# Antibody substitutions on the strand surface of HigB

The antibody covered a surface formed mostly by β-strands, with a loop and part of a helix at its margins, where hydrophobic side chains lay beside charged and polar ones. This surface belonged to HigB, the mRNA-degrading endonuclease of a Pseudomonas HigAB toxin-antitoxin module. All structures and binding effects described here came from computation rather than measurement.

Target sequence: MHLLGRDKLGPLKGRDKGLDKWIVSWVSEVIHASWNDSADLLAQFPKAQQIASGIFRFCVVTGNYMIEVRVAFPQRVALITTLITIEESNGH

Starting antibody Fv: VH: EVQLVESGGGLVQPGGSLRLSCAASGFTIRDYAMHWVRQAPGKGLEWVASIELIIGNKYYADSVKGRFTISADTSKNTAYLQMNSLRAEDTAVYYCARAEPKRPNRLIYWGQGTLVTVSS VL: DIQMTQSPSSLSASVGDRVTITCRASQSINNNLAWYQQKPGKAPKLLIYSASTLQSGVPSRFSGSRSGTDFTLTISSLQPEDFATYYCQQEWSEPPTFGQGTKVEIK

The predicted pose of the binder on its target:
Amino acid sequence: MHLLGRDKLGPLKGRDKGLDKWIVSWVSEVIHASWNDSADLLAQFPKAQQIASGIFRFCVVTGNYMIEVRVAFPQRVALITTLITIEESNGH
Amino acid sequence: EVQLVESGGGLVQPGGSLRLSCAASGFTIRDYAMHWVRQAPGKGLEWVASIELIIGNKYYADSVKGRFTISADTSKNTAYLQMNSLRAEDTAVYYCARAEPKRPNRLIYWGQGTLVTVSS
Amino acid sequence: DIQMTQSPSSLSASVGDRVTITCRASQSINNNLAWYQQKPGKAPKLLIYSASTLQSGVPSRFSGSRSGTDFTLTISSLQPEDFATYYCQQEWSEPPTFGQGTKVEIK
């Protein structure tokens, strides 16, 4: 996938070595992925939450954050739109 | 302040062409999904087309595919709807709408509309 | 495309009445539903998004609810300014699709 909006991950960088490794791995997995549909995405990331068609939230390894991504499968684009803290994601 | 101003509507003969413009202010159109929605006289809302520049997508209603082209000019902060091979059933008020940045199908801001009349 | 079936097509009510309008999606859309109000000669105005969240500046007499693929707009006490046509719209996927509309007439 062509990954856009990586600057949105800036607040997570340099906080923890395990988090930094997770971000590098997650970015690599997304860039090298060739998802045709939501089923392919959810097979690779079974804990991801589908919010709407082409909109997914990925759980960050620490469980304190989620990454919200706009995915256009035909265009092979994944756009990071928001970094969510757990307090925001757990708000009903 | 977010504003959308449609223009380019008018009277046109069947088979003719018009280009509608949606001049945007208070935001950068590159960052948002932009939509055209039309309403025939006394009828409901019908979605026509959308463009999302960042992800490079365009969508069209089946009723307009091959006849209408949505585009945008980021230097003018303006979206366009090129309408070719116009038919009487294309007679409507055409609205431009902007989506939320995170929800491309949530249409928050609407322009005033521009009337297109296709008549002999 | 996701079809939105809206009912009734029109209704007449008195000032102070409780009014309900329903909308059904042809598939699951979770809470991805918007309600619009349109007055004659004006653009649609967003009232509710995410099924139940009031847009800023919308009176509290408007509310939205969801049960599965069934959605309801409620006006708890109809006012003279609520004479309008109301549309549901699914915000789940492209293309966004609208219900047929409900014309609310004040007796």

HC and LC denote the antibody's heavy and light chains, each numbered sequentially. Every variant was made from, and compared with, the best design so far.

## The Q50–S53 segment and the hydrophobic patch

The first variant carried LC W92I in CDR-L3. The tryptophan lay against target Q50, A52 and S53, and its backbone formed a hydrogen bond with that of S53. The variant ranked far lower, and no reliable binding mode emerged. A compact, branched side chain probably could not replace the broad ring laid along this segment.

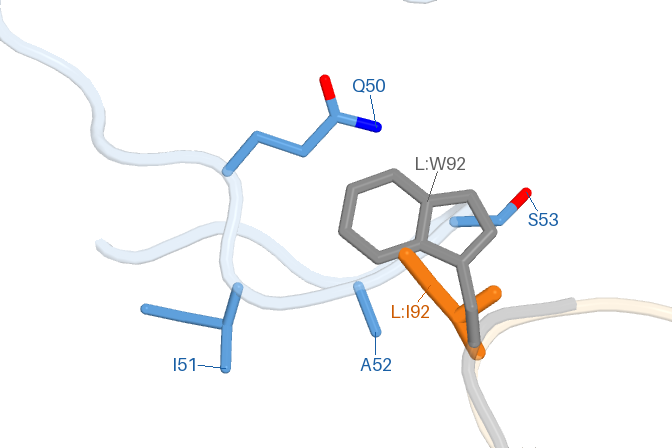
LC W92I is shown beside target Q50, I51, A52 and S53, with the old side chain gray, the new one orange and target residues blue. Dashes in these pictures mark polar contacts in a single prediction; the text counts only contacts that most of the models share.

HC I55V shortened a CDR-H2 residue that rested on target A72 and L79. The substitution was predicted to be very harmful, leaving the antibody's placement uncertain. Valine is only one carbon smaller, which suggested that this hydrophobic patch required a close fit.

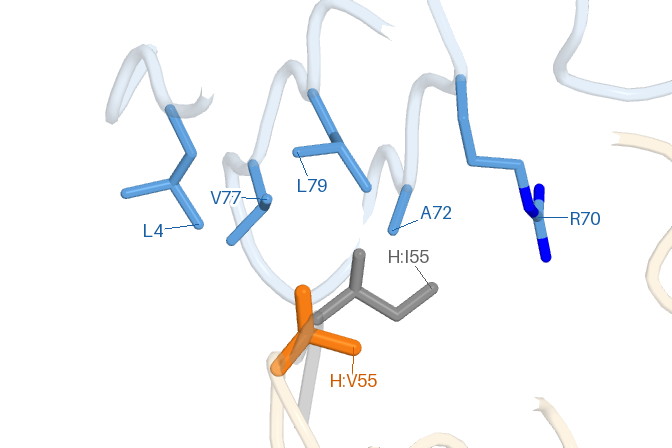
HC I55V is shown with target L4, R70, A72, V77 and L79.

HC I54E+I55L altered both isoleucines on that patch, including HC I54, which touched target L79. The pair was computed to be strongly unfavorable and gave no dependable complex. A charge beside leucine, a change of branching at HC 55, or both could have been responsible.

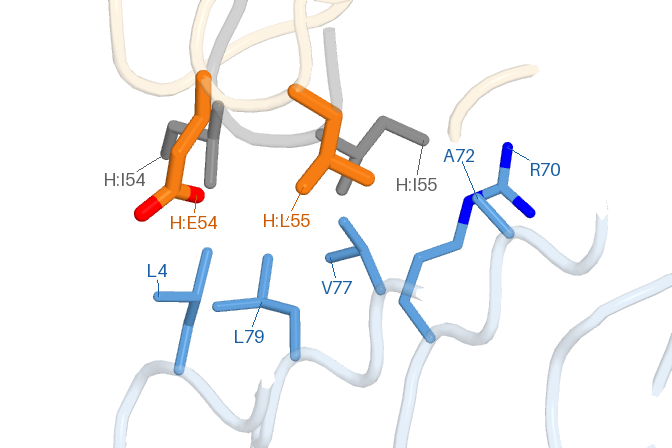
HC I54E+I55L is shown with target L4, R70, A72, V77 and L79.

## CDR-H3 and the residues around target R70

HC P104M replaced a CDR-H3 proline that sat against target R70. This variant ranked much lower and could not be positioned with confidence. Proline restricts the backbone, so the flexible methionine may have cost the loop its shape.

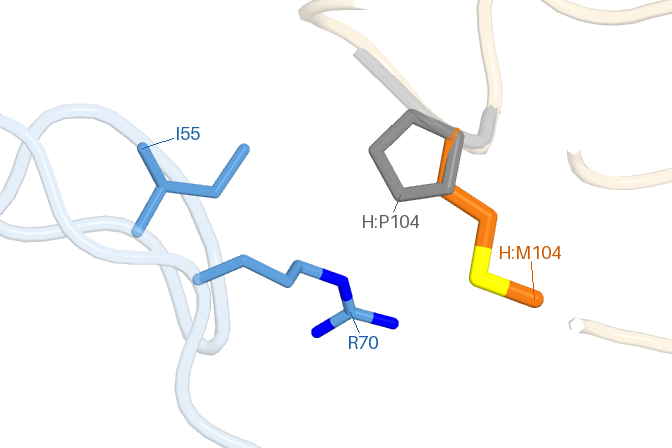
HC P104M appears beside target I55 and R70.

In the same loop, HC K102T exchanged a lysine that both touched and hydrogen-bonded to target T82. It ranked higher and became the best design so far. Threonine kept the contact without the hydrogen bond. A short, neutral residue perhaps suited this place better than a long cation, although the contacts alone did not explain the gain.

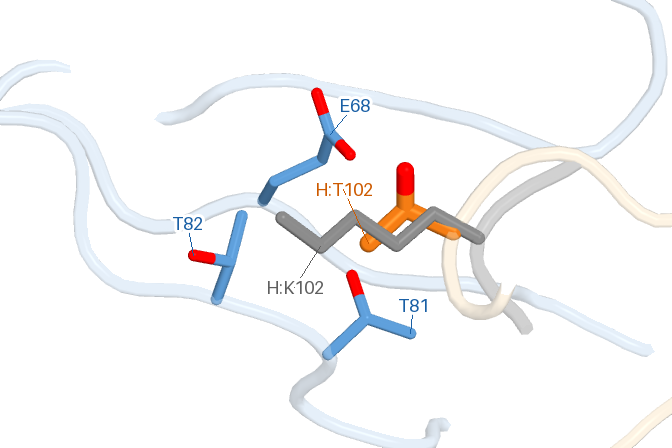
HC K102T is drawn with target E68, T81 and T82.

HC I29V trimmed a CDR-H1 residue that had no stable contact with HigB. The substitution was predicted to be harmless but offered no advantage, and it was not kept. Valine also stayed clear of the target, which probably explained the tolerance.

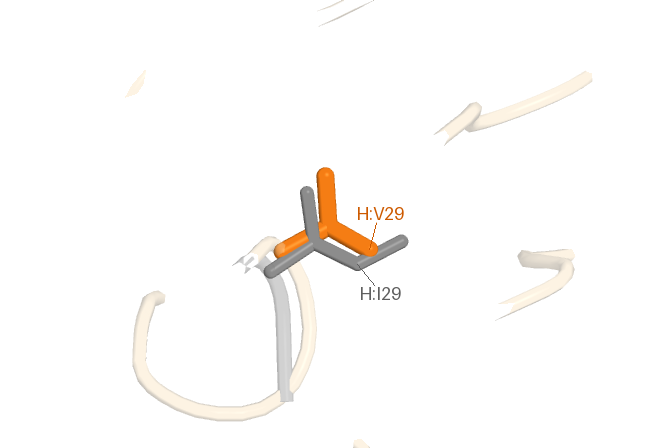
HC I29V is shown with no target residue near enough to draw.

LC E94G removed a CDR-L3 glutamate that formed a salt bridge with target R70. The variant ranked about level, and the glutamate was retained. Glycine made no lasting contact, and HC I55 also lost its contact with target L79. The contacts did not account for so little effect, though HC E52, which paired with R70 in the starting design, may have made a second acidic partner dispensable.

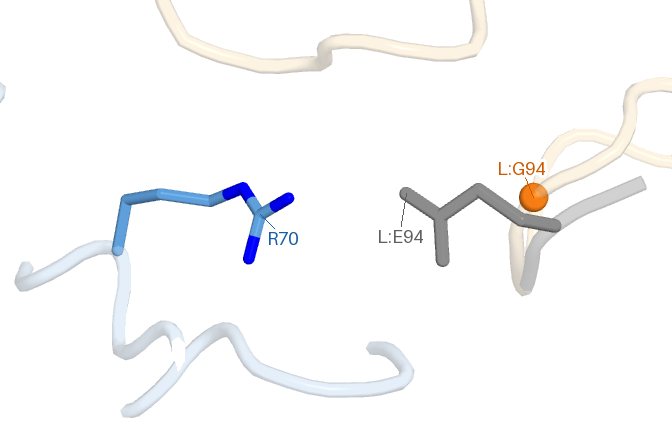
LC E94G is shown next to target R70.

HC R103N replaced an arginine that formed a salt bridge with target E68 while lying near the like charge of target R57. It was computed to be unfavorable. Asparagine settled against target I55 and no longer paired with E68. The salt bridge was apparently worth more than any relief from repulsion.

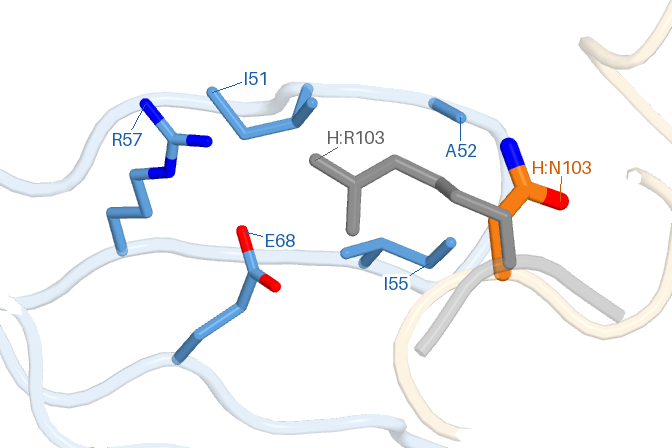
HC R103N is drawn among target I51, A52, I55, R57 and E68.

HC P104D put an acid in place of the proline that touched target R70. The prediction was that it would be severely harmful, and no well-defined complex was obtained. Although aspartate can pair with arginine, it fared as poorly as methionine, consistent with a need for proline's rigidity or compact ring.

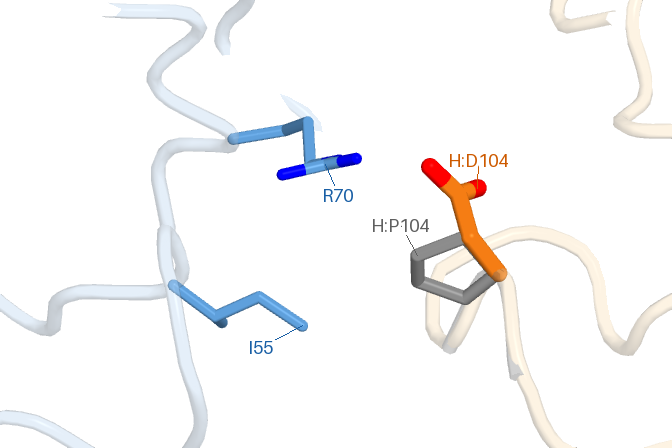
HC P104D appears beside target I55 and R70.

## Target Q75 and the light-chain contacts

HC N57T+LC P96V changed a CDR-H2 asparagine that hydrogen-bonded to target Q75, together with a CDR-L3 proline that had no persistent target contact. The combination was predicted to be helpful and was carried forward alongside HC K102T. Threonine only brushed target A72 and Q75, and valine made no stable contact, but HC P104 now also rested on target I55. The loops may have settled into a better fit; neither substitution could be credited separately.

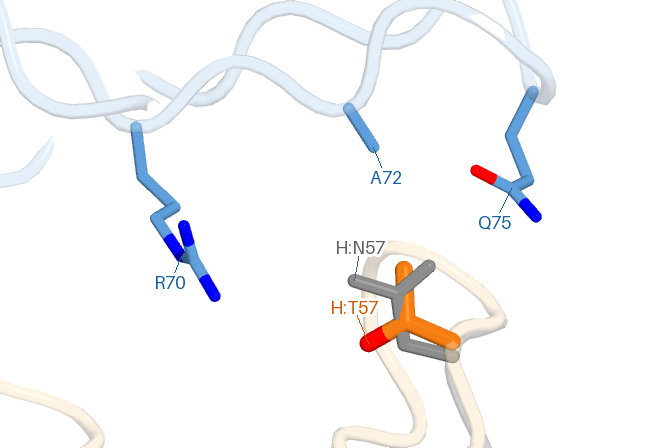
HC N57T is shown with target R70, A72 and Q75.

LC W92Y exchanged the tryptophan, which by then lay along target Q50, I51, A52 and S53, for another aromatic residue. The ranking was essentially unchanged, and tryptophan stayed. Tyrosine lost Q50 and I51 but preserved the contacts with A52 and S53, including the backbone hydrogen bond. Taken with the isoleucine result, this suggested that a flat ring mattered more than its full size.

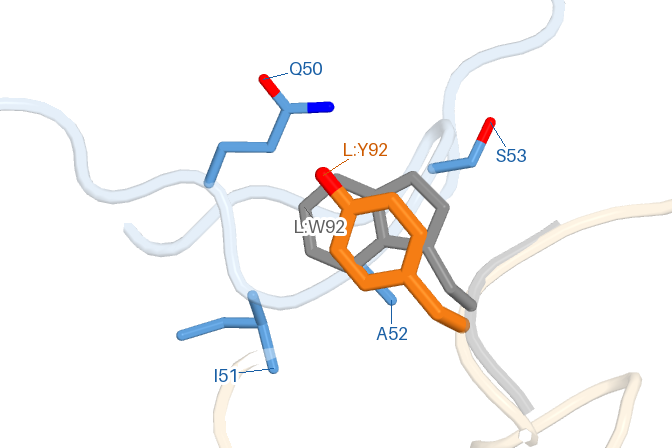
LC W92Y is drawn along target Q50, I51, A52 and S53.

LC N30H enlarged a CDR-L1 residue that grazed target Q50. This variant ranked lower. Histidine came lightly against both Q50 and I51 without making a firm interaction, and these contacts gave no clear reason for the decline.

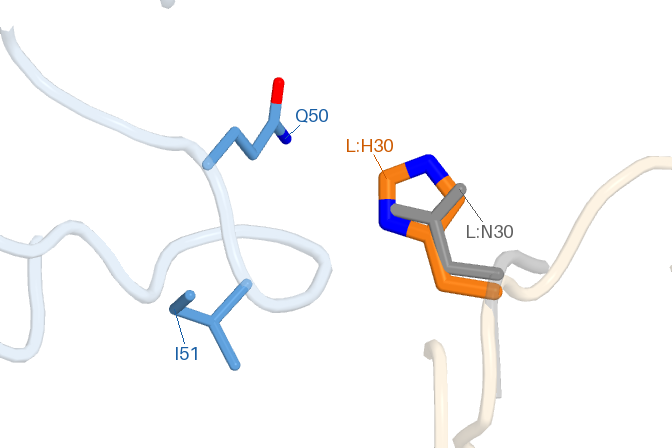
LC N30H is shown near target Q50 and I51.

## The heavy-chain loops and the edge at target S53

HC T102V+R103S replaced both the threonine against target T82 and the arginine paired with target E68. It was computed to be highly unfavorable, with no trustworthy placement on HigB. Loss of the salt bridge was a plausible contributor, given the asparagine result, but the effect of valine could not be separated from it.

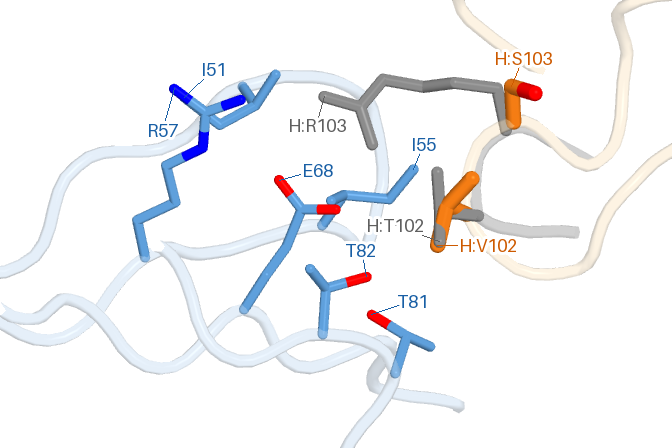
HC T102V+R103S is drawn with target I51, I55, R57, E68, T81 and T82.

HC I55Y+LC S93D altered the isoleucine now nestled among target R70, A72, V77 and L79, and a CDR-L3 serine that just reached target S53. The variant ranked far lower, and its binding mode was unresolved. Tyrosine may have overfilled the patch, or aspartate may have disturbed the loop beside LC W92.

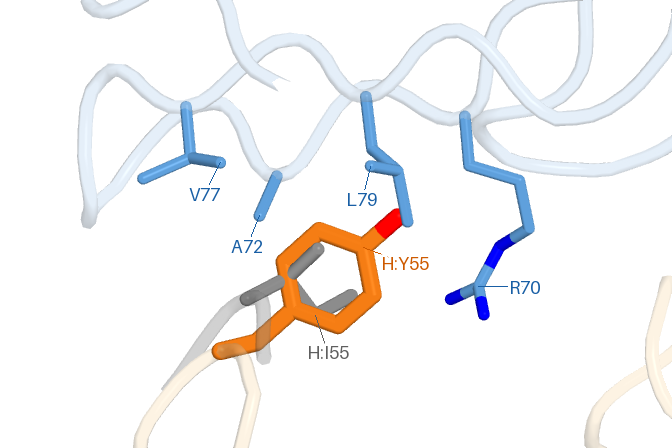
HC I55Y is shown with target R70, A72, V77 and L79.

LC S93L changed that serine alone, at its light contact with target S53. It was predicted to be very harmful and yielded no reliable complex. So slight a contact did not explain the loss, but a larger side chain might have displaced the neighboring backbone hydrogen bond between LC W92 and target S53.

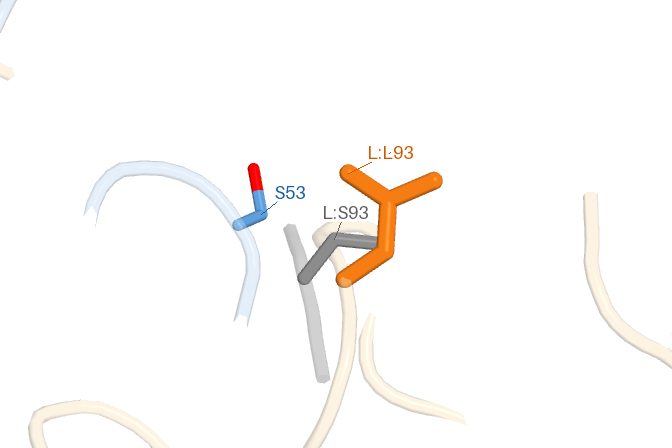
LC S93L appears beside target S53.

HC I55V+LC S93F combined a smaller residue on the patch around target A72 and L79 with an aromatic ring in place of the serine near target S53. The result was computed to be strongly unfavorable, and the antibody's position remained uncertain. HC I55V had been damaging by itself in the starting design, so the role of phenylalanine could not be determined.

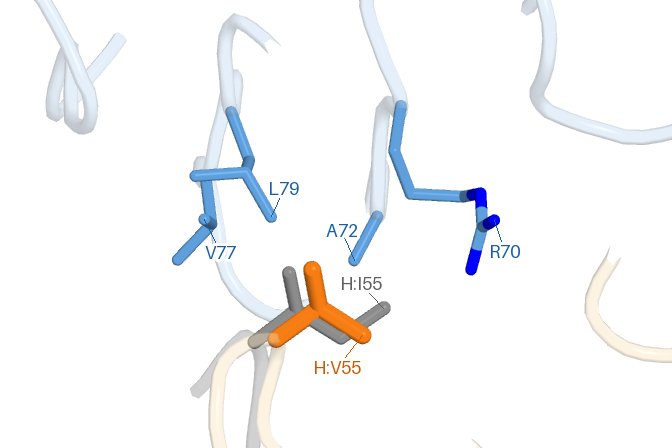
HC I55V is drawn with target R70, A72, V77 and L79.

HC R103L placed a hydrophobic residue where arginine had bridged to target E68, close to target R57. The variant ranked much lower. Leucine made only glancing contacts with target I51, A52 and I55. Like asparagine, it could not supply a positive charge for E68, and its weak nonpolar contacts apparently offered little in return.

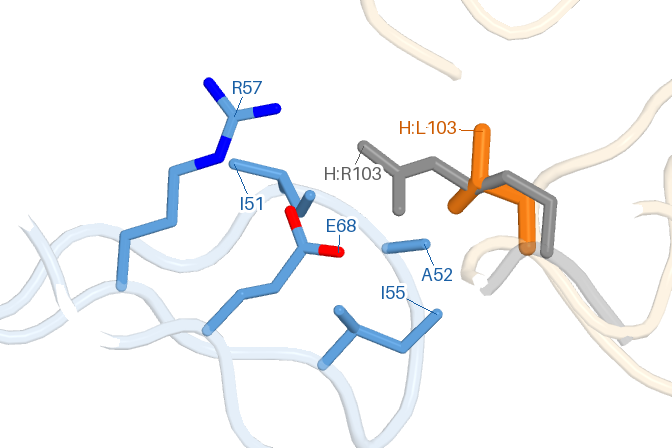
HC R103L is drawn among target I51, A52, I55, R57 and E68.

HC G56M added a side chain to a CDR-H2 glycine that only skimmed target Q75. It was predicted to be helpful and was kept. Methionine lay against Q75, and its backbone formed a hydrogen bond with that residue. It probably extended the interface beside the hydrophobic patch while leaving HC I54 and I55 in place.

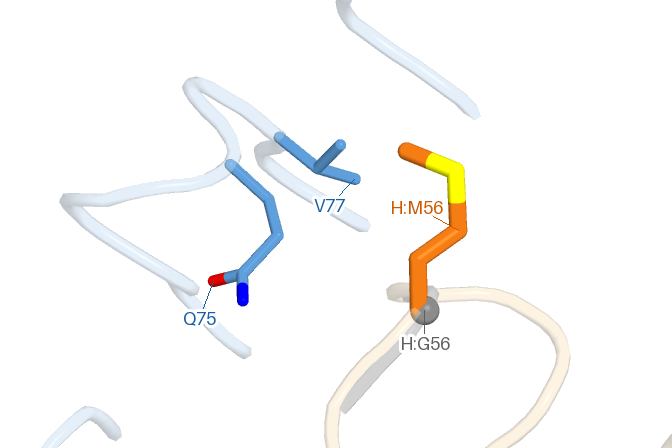
HC G56M is shown with target Q75 and V77.

## The interface as a whole

The best design overall carried HC G56M+N57T+K102T and LC P96V. It ranked far higher than the starting antibody, and its interface was predicted with confidence.

Final antibody Fv: VH: EVQLVESGGGLVQPGGSLRLSCAASGFTIRDYAMHWVRQAPGKGLEWVASIELIIMTKYYADSVKGRFTISADTSKNTAYLQMNSLRAEDTAVYYCARAEPTRPNRLIYWGQGTLVTVSS VL: DIQMTQSPSSLSASVGDRVTITCRASQSINNNLAWYQQKPGKAPKLLIYSASTLQSGVPSRFSGSRSGTDFTLTISSLQPEDFATYYCQQEWSEPVTFGQGTKVEIK

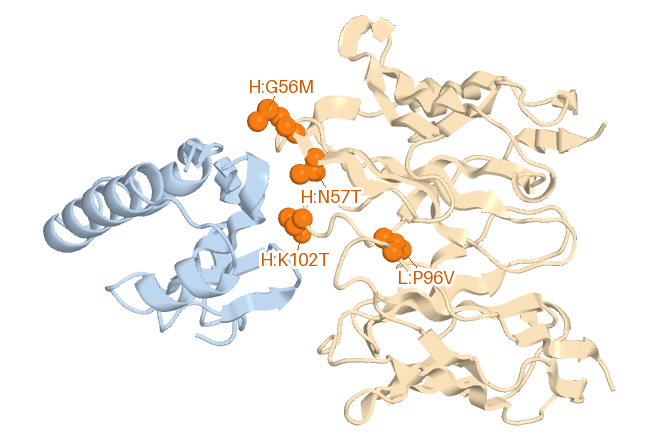
The final complex is shown with the target pale blue, the antibody pale orange and the side chains that differ from the start as orange spheres.

The predictions favored a closely fitted hydrophobic contact around target A72, V77 and L79, supplied by isoleucines at HC 54 and 55. They also favored arginine at HC 103 for target E68, proline at HC 104 against target I55 and R70, and an aromatic ring, tryptophan or tyrosine, at LC 92 along target A52 and S53. The modelled interface retained a salt bridge from HC E52 to target R70 and a hydrogen bond from LC N32 to the backbone of target I51, although neither position was varied. The acid at LC 94 appeared dispensable.

At the margins, the predictions preferred methionine to glycine at HC 56, beside target Q75, and threonine to lysine at HC 102, beside target T82. Threonine at HC 57 and valine at LC 96 were supported only as a pair. The changes to avoid, by the same predictions, were shortening HC I55, removing the charge of HC R103, replacing HC P104, giving up the ring at LC 92, and enlarging LC S93 to leucine or LC N30 to histidine.